The binder, a nanobody, covered a surface of thioredoxin from Mollicutes that takes in the active-site region, the neighboring loops, and short stretches of helix and strand. All structures and binding outcomes described here are computational estimates, and none was measured.

Target sequence: MAEMIKVSTKAEFDKLISEGKTFVDFNATWCGPCKMQMPLVHMLSQKTEGVKFIDLDVDLVPEVAQQYQIMSIPTLMLFEEGKELKKNVGFMDPTKLDNFIK

Starting nanobody: QVQLVESGGGLVQPGGSLRLSCAASGIDIEYSTTGWYRQAPGKQRELVARSIYGEPPAYADSVKGRFTISRDNDKSTVYLQMNSLKPEDTAVYYCNIAGDREASQGYSLSWGQGTQVTVSS

Co-folded model of the target and the binder:
């Protein structure tokens, strides 16, 4: 059972997204909508194989948030082989999450 | 449009003090989450201080007891008071204000262009 991967550096983040498919939850601990999003992302991770799931705290790793021009949280992104595939700004309900990761 | 302008940086000797200001326009800062970050040459940007409405401020361990975040709602300005400055505090300092875009949708993040602080003897 894979847990959300909490990264602490840009180097760690870059390595994780470089291979395969990676889902990223840009969030902060003080963000109410982010706290609502996280359980749904956890449930998605439990039923999705072949995708890494990253918890990116914008206070912990602001350099990554700056690099991807994250102007709002939560922001959810999907990467494949180091390249951005999809981006959603704001909270996603379970139906939208299921469609997003396809 | 939210616009943030940092000021108050400069050259100061170790042990000195500076007060940084972040003038905000286009956003009501009273109930916002505000913060200060810094980025030293060759290093990642890091959180220095965070102020959440209704909660005590939080600080990075490296600045606790030396730095104080505050705000003046009438002037739409966020402050960082920096005392007992060390060479390690040399960095570009950025303010950040997270405002509520839509009640349940999330928070917008706004960044300034930064102000340089140099601590050198």
């Amino acid at each position: 059972m894979a847990e959300m991967i909490k990264v602490s550096t840009k180097a760690e983040f870059d390595k994780l997204i470089s291979e395969g498919k990676t889902f990223v939850d840009f969030n902060a601990t003080w963000c109410g909508p982010c706290k609502m999003q996280m359980p749904l992302v956890h449930m998605l991770s439990q039923k999705t194989e072949g995708v890494k799931f990253i918890d990116l705290d914008v206070d912990l790793v602001p350099e990554v948030a700056q690099q991807y021009q994250i102007m709002s949280i939560p922001t959810l992104m999907l990467f494949e082989e180091g390249k951005e595939l999809k981006k959603n700004v704001g909270f996603m309900d379970p139906t939208k999450l299921d469609n997003f990761i396809k | 449009q939210v616009q943030l302008v940092e000021s108050g940086g400069g050259l100061v000797q170790p042990g000195g003090s500076l007060r940084l200001s972040c003038a905000a326009s286009g956003i009501d800062i009273e109930y916002s989450t505000t913060g200060w970050y810094r980025q030293a040459p060759g290093k990642q940007r890091e959180l220095v201080a965070r102020s959440i409405y209704g909660e005590p401020p939080a600080y990075a361990d490296s600045v606790k007891g030396r730095f104080t975040i505050s705000r003046d709602n009438d002037k739409s300005t966020v402050y960082l008071q920096m005392n007992s400055l060390k060479p390690e505090d040399t960095a570009v300092y950025y303010c950040n204000i997270a405002g509520d875009r839509e009640a349940s949708q999330g928070y917008s993040l706004s960044w300034g262009q930064g102000t340089q602080v140099t601590v050198s003897s």

Numbering is sequential along each chain and follows no antibody scheme. Every change was made in the binder, on the best design so far, called the reference. The starting design could not be placed reliably on the target.

## Round 1

T33V in CDR1 was combined with D100E and Y107T in CDR3, none of which had known contacts. Predicted affinity went up, and the variant became the reference. Val33 rested against target Trp30, while Thr107 hydrogen-bonded through the backbone to target Ser72 and Ile73. Glu100 found no lasting partner. A nonpolar contact and backbone pairing plausibly anchored the binder, though their shares cannot be separated.

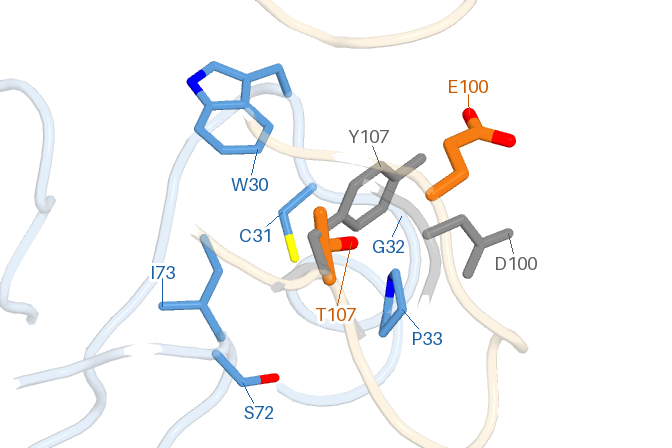
Y107T and D100E near target Trp30, Pro33, Ser72 and Ile73, with old side chains gray, new ones orange and target residues blue. These views use one predicted model apiece and draw its polar contacts as dashes; the text counts only contacts that most of the models share.

## Round 2

I52F replaced a CDR2 residue lying against target Trp30, and S104R a CDR3 serine with no steady contact. The predicted interface was far worse than that of the reference. No dependable pose remained, leaving crowding by either larger side chain only a possibility.

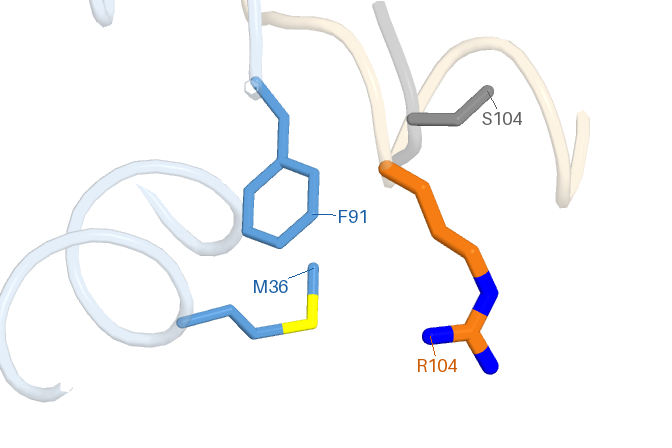
S104R with target Met36 and Phe91.

## Round 3

G99E and S108K added charges to CDR3, where Gly99 had no stable contact and Ser108 grazed target Met71 and Ser72. In predicted affinity the variant came out ahead, and it became the reference. The new residues touched the target no more than the old, and Thr107 lost its bond to target Ser72, so the contacts do not explain the gain.

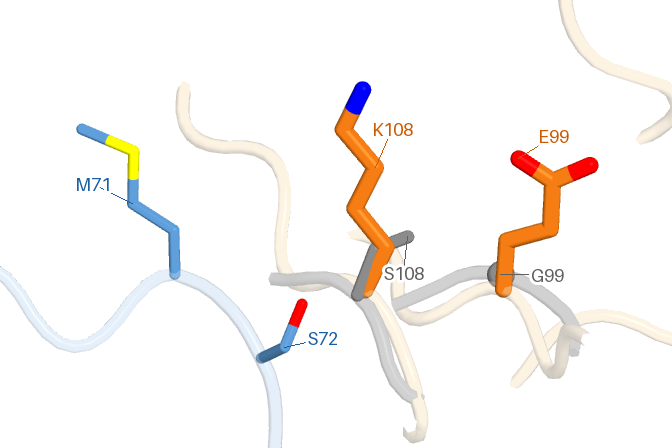
S108K and G99E with target Met71 and Ser72.

## Round 4

V33F, G106N and L109Y came next. Val33 had touched target Trp30, and Gly106 had skimmed target Ile73, Pro74 and Gly90. In CDR3, Leu109 had lain against target Met71 and Ile73, pairing backbones with Met71. Predicted affinity fell steeply. The variant could not be placed with confidence, perhaps because a rigid tyrosine fitted the leucine's site poorly.

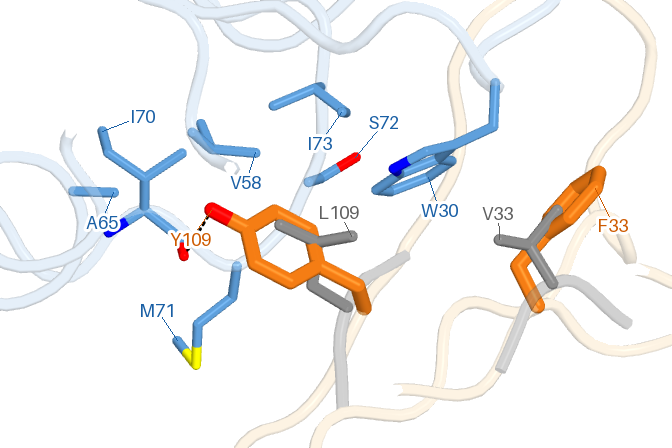
L109Y and V33F with target Trp30, Ile70, Met71 and Ile73.

## Round 5

V33W, E100D and S104Y altered the valine on target Trp30, a glutamate brushing target Gly32 and Pro33, and a serine brushing target Val89 and Gly90. The modelled interface was worse than the reference's. Trp33 still met target Trp30, Tyr104 reached target Phe91 and Ala103 reached target Met36, while Asp100 had no steady contact. The added contacts leave the decline unexplained.

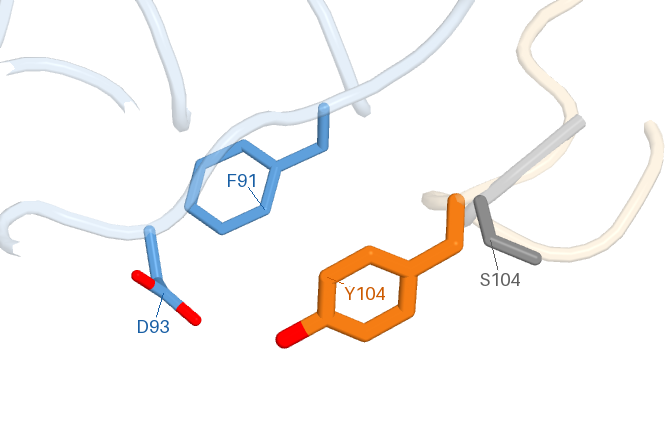
S104Y with target Phe91 and Asp93.

## Round 6

R50W was combined with S104L and T107D. In CDR2, Arg50 had leaned on target Trp30 and formed a salt bridge with target Asp59. Ser104 had made only glancing contact, and Thr107 had paired backbones with target Ile73. The variant came out far behind in predicted affinity and had no reliable pose. Tryptophan cannot form the salt bridge, which was one likely cost.

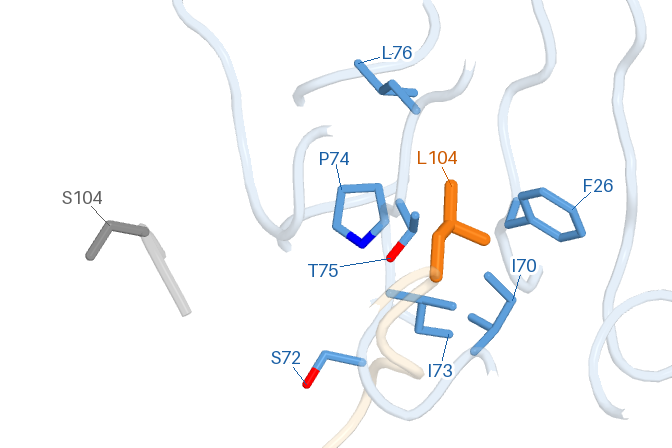
S104L, laid onto the reference pose, with target Ser72, Ile73 and Pro74.

## Round 7

A58K changed a CDR2 residue without steady contact, and G106L the glycine skimming target Ile73, Pro74 and Gly90. Predicted affinity rose sharply, and both changes were carried forward. Leu106 settled against target Ser72 and Gly90, and its neighbor Gln105 gained packing and a backbone hydrogen bond with target Phe91. Lys58 had no steady partner, so the leucine probably mattered more, filling space that glycine left empty, though it was not tested alone.

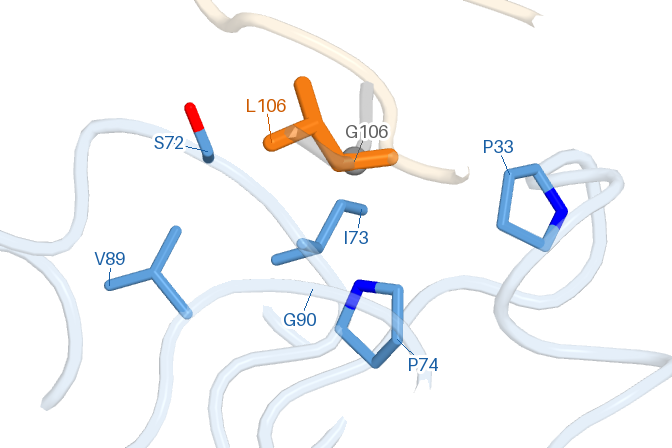
G106L with target Ser72, Ile73, Pro74 and Gly90.

## Round 8

R50Y replaced the arginine engaging target Trp30 and Asp59, and E100S a glutamate that now rested on target Pro33. The computed interface was much poorer than the reference's. No credible pose emerged. The loss of the salt bridge and the shorter reach of serine may both have contributed.

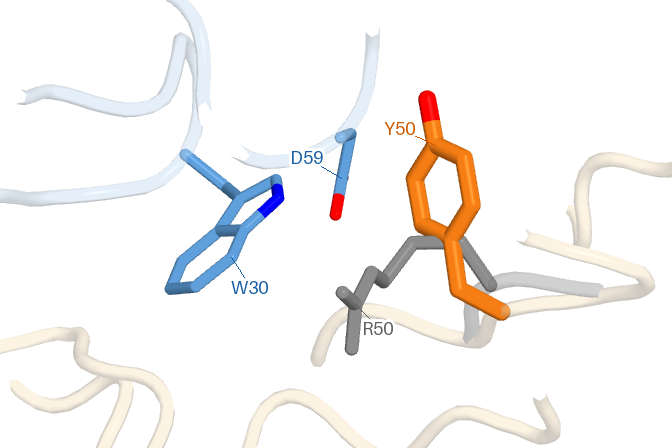
R50Y, laid onto the reference pose, with target Trp30 and Asp59.

## Round 9

A98P altered a CDR3 alanine touching target Trp30, and L106F the leucine on target Ser72 and Gly90. Predicted affinity came out far behind the reference's. Pro98 kept its contact, but Phe106 held only Ser72, and Gln105 no longer lay against target Phe91. The flat ring may have fitted less well than leucine, or proline may have distorted the loop.

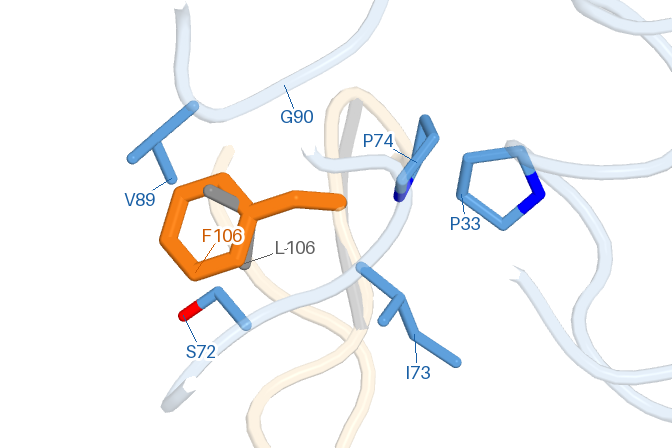
L106F with target Ser72, Pro74 and Gly90.

## Round 10

T107R and L109I changed the residues paired through their backbones with target Ile73 and Met71, respectively. Leu109 had also nestled against target Trp30, Met71 and Ile73. Predicted affinity dropped heavily. Both backbone bonds survived and Arg107 reached target Trp30 and Cys31, but Ile109 packed against Ile73 alone and Glu100 left target Pro33. Isoleucine, which branches close to the backbone, may have filled the site less well.

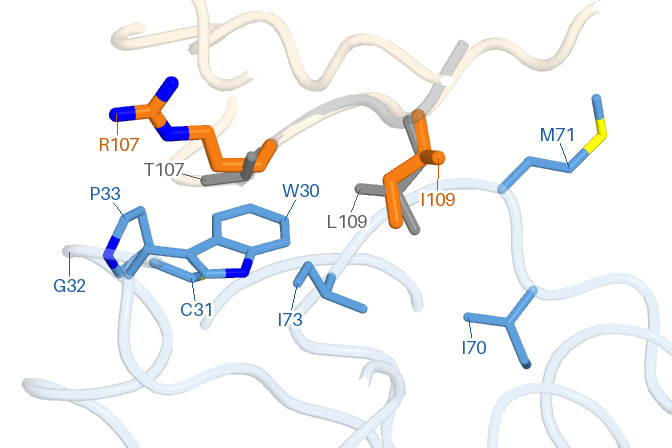
T107R and L109I with target Trp30, Cys31, Met71 and Ile73.

## Round 11

Q105S and L109S shortened the glutamine on target Phe91 and the leucine among target Trp30, Met71 and Ile73. The predicted interface was far worse than the reference's, and the binder's position became uncertain. Serine can keep backbone bonds, so lost side-chain packing was the likelier cause.

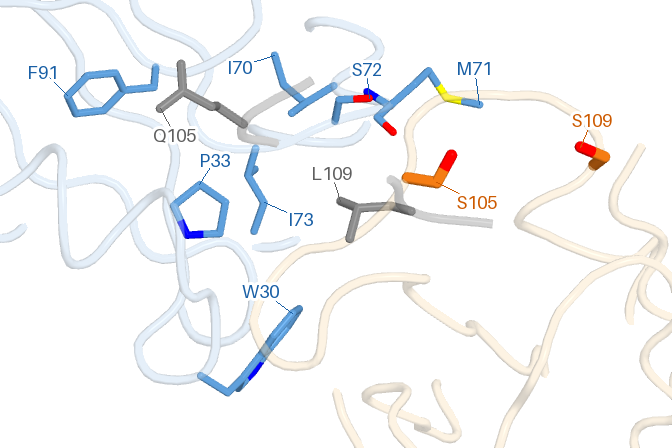
Q105S and L109S, laid onto the reference pose, with target Trp30, Met71, Ile73 and Phe91.

## Round 12

V33G, T107S and L109Y altered the valine on target Trp30, the threonine paired with target Ile73, and the leucine on target Trp30, Met71 and Ile73. In expected affinity the variant trailed by a wide margin, with no trustworthy pose. Glycine removed a nonpolar side chain, and tyrosine at 109 again accompanied a large loss, though neither was isolated.

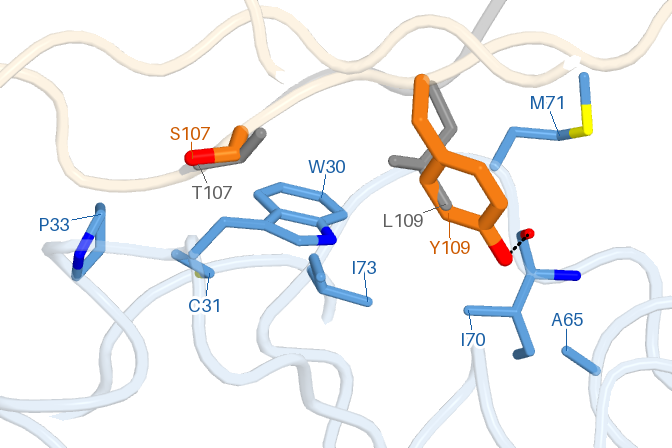
L109Y and T107S with target Trp30, Met71 and Ile73.

## Round 13

S32L, at a CDR1 position with no steady contact, accompanied Q105S and L109P, at the residues backbone-bonded to target Phe91 and Met71. Predicted affinity went down sharply, and the pose was unresolved. Proline lacks the amide hydrogen used in backbone pairing and may have disrupted the link to Met71.

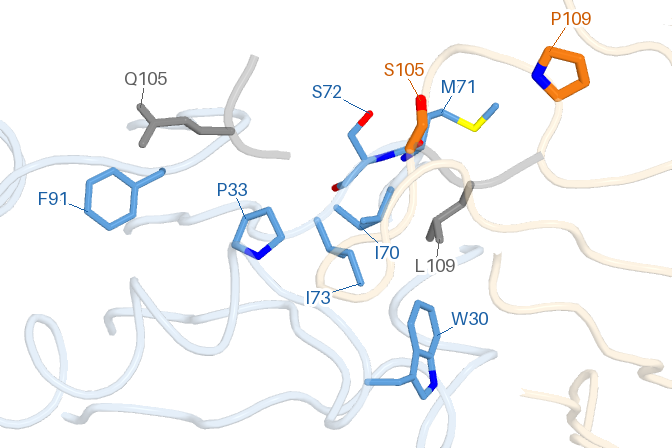
Q105S and L109P, laid onto the reference pose, with target Trp30, Met71 and Phe91.

## Round 14

T34L changed a CDR1 residue without lasting contact, I52V trimmed one on target Trp30, and L109M replaced the leucine on target Trp30, Met71 and Ile73. The modelled interface was better than the reference's, and all three were kept. Leu34 found no partner, and Val52 still touched Trp30. Met109 retained Trp30 and Met71, including the backbone bond, but exchanged Ile73 for target Ile70. Framework Trp111 also gained contact with Met71. Flexible methionine may have suited this nonpolar patch, although the credit cannot be assigned.

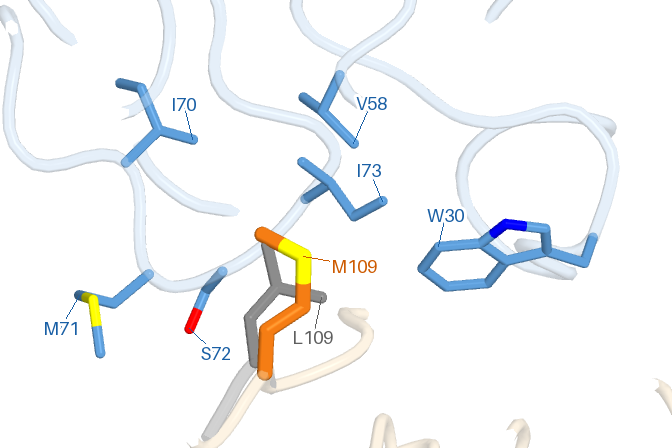
L109M with target Trp30, Ile70, Met71 and Ile73.

## Round 15

V33I, R50H and T107S changed the valine on target Trp30, the arginine engaging target Trp30 and Asp59, and the threonine paired with target Ile73. Predicted affinity came out far behind. The Trp30 contacts at 33 and 50 and the backbone bond persisted, but the salt bridge disappeared. Val52 left Trp30, Met109 shifted from target Ile70 to Ile73, and the framework contacts rearranged. Histidine, shorter and mostly uncharged, probably could not stand in for arginine.

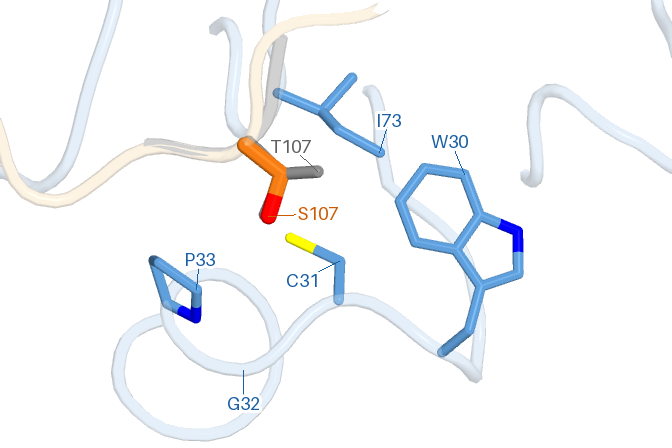
T107S with target Trp30, Pro33 and Ile73.

## Round 16

R50N, A98F and M109T replaced three residues touching target Trp30. Arg50 had also bridged to target Asp59, and Met109 had met target Ile70 and Met71. Predicted affinity fell greatly, and no convincing pose was found. Lost charge, added bulk at 98 and reduced packing at 109 were all plausible causes.

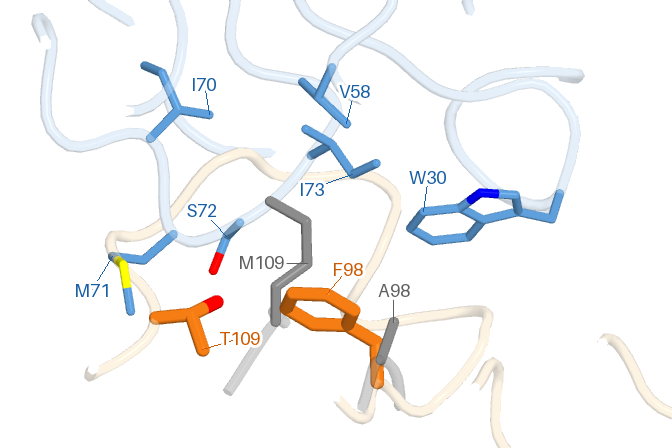
M109T and A98F, laid onto the reference pose, with target Trp30, Ile70 and Met71.

## Round 17

Q105S, L106G and T107A shrank consecutive residues that had engaged target Phe91, Ser72 and Gly90, and Ile73, respectively. The computed interface was far worse than the reference's. The backbone bonds to Phe91 and Ile73 held, and Ala107 added contact with target Trp30 and a bond to Ser72. However, Ser105 lay against Gly90 instead of Phe91, and Gly106 only grazed the surface. Backbone bonds apparently could not compensate for the missing side chains.

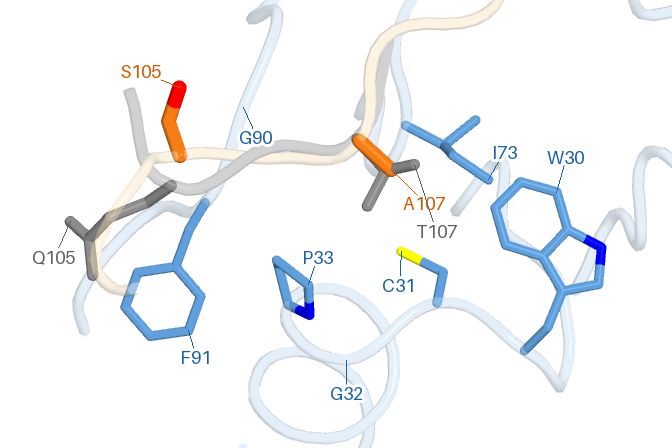
T107A and Q105S with target Trp30, Ile73, Gly90 and Phe91.

## The resulting design

The round 14 variant was the best overall, with a confidently modelled interface and far better predicted binding than the start. It carried T33V, T34L, I52V, A58K, G99E, D100E, G106L, Y107T, S108K and L109M.

Final sequence: QVQLVESGGGLVQPGGSLRLSCAASGIDIEYSVLGWYRQAPGKQRELVARSVYGEPPKYADSVKGRFTISRDNDKSTVYLQMNSLKPEDTAVYYCNIAEEREASQLTKMSWGQGTQVTVSS

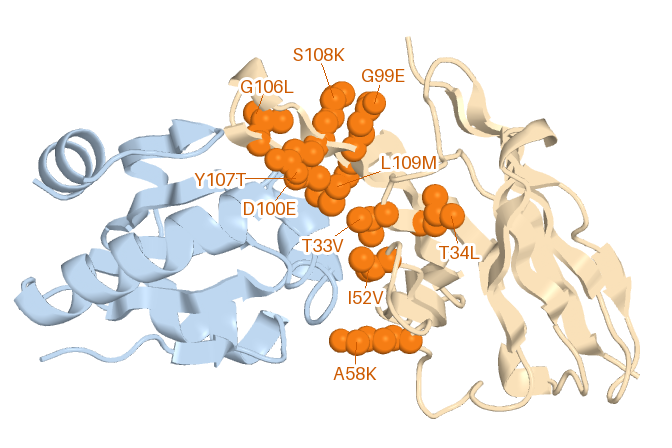
The whole final complex, with the target pale blue, the binder pale orange and side chains that differ from the start as orange spheres.

The predictions favored surrounding target Trp30 with modest nonpolar side chains, namely binder Val33, Val52, Ala98 and Met109. They also favored Arg50, which both touched that ring and paired with target Asp59. Framework Tyr37 and Leu47 met Asp59 too, Tyr37 by a hydrogen bond, while Tyr37 and Gln44 covered target Pro62 and Glu63.

In CDR3, the predictions favored backbone pairing from Gln105, Thr107 and Met109 to target Phe91, Ile73 and Met71, supported by side-chain packing. That meant a long side chain at 105 against Phe91, leucine at 106 against target Ser72 and Gly90, and methionine or leucine at 109. Glu100 added contact with target Pro33, and Trp111 with Met71.

Because changes always came in groups, the warnings are inferences. The predictions argued against replacing Arg50, shortening Gln105, exchanging Leu106 for glycine or phenylalanine, and placing small polar residues, isoleucine, proline or tyrosine at 109.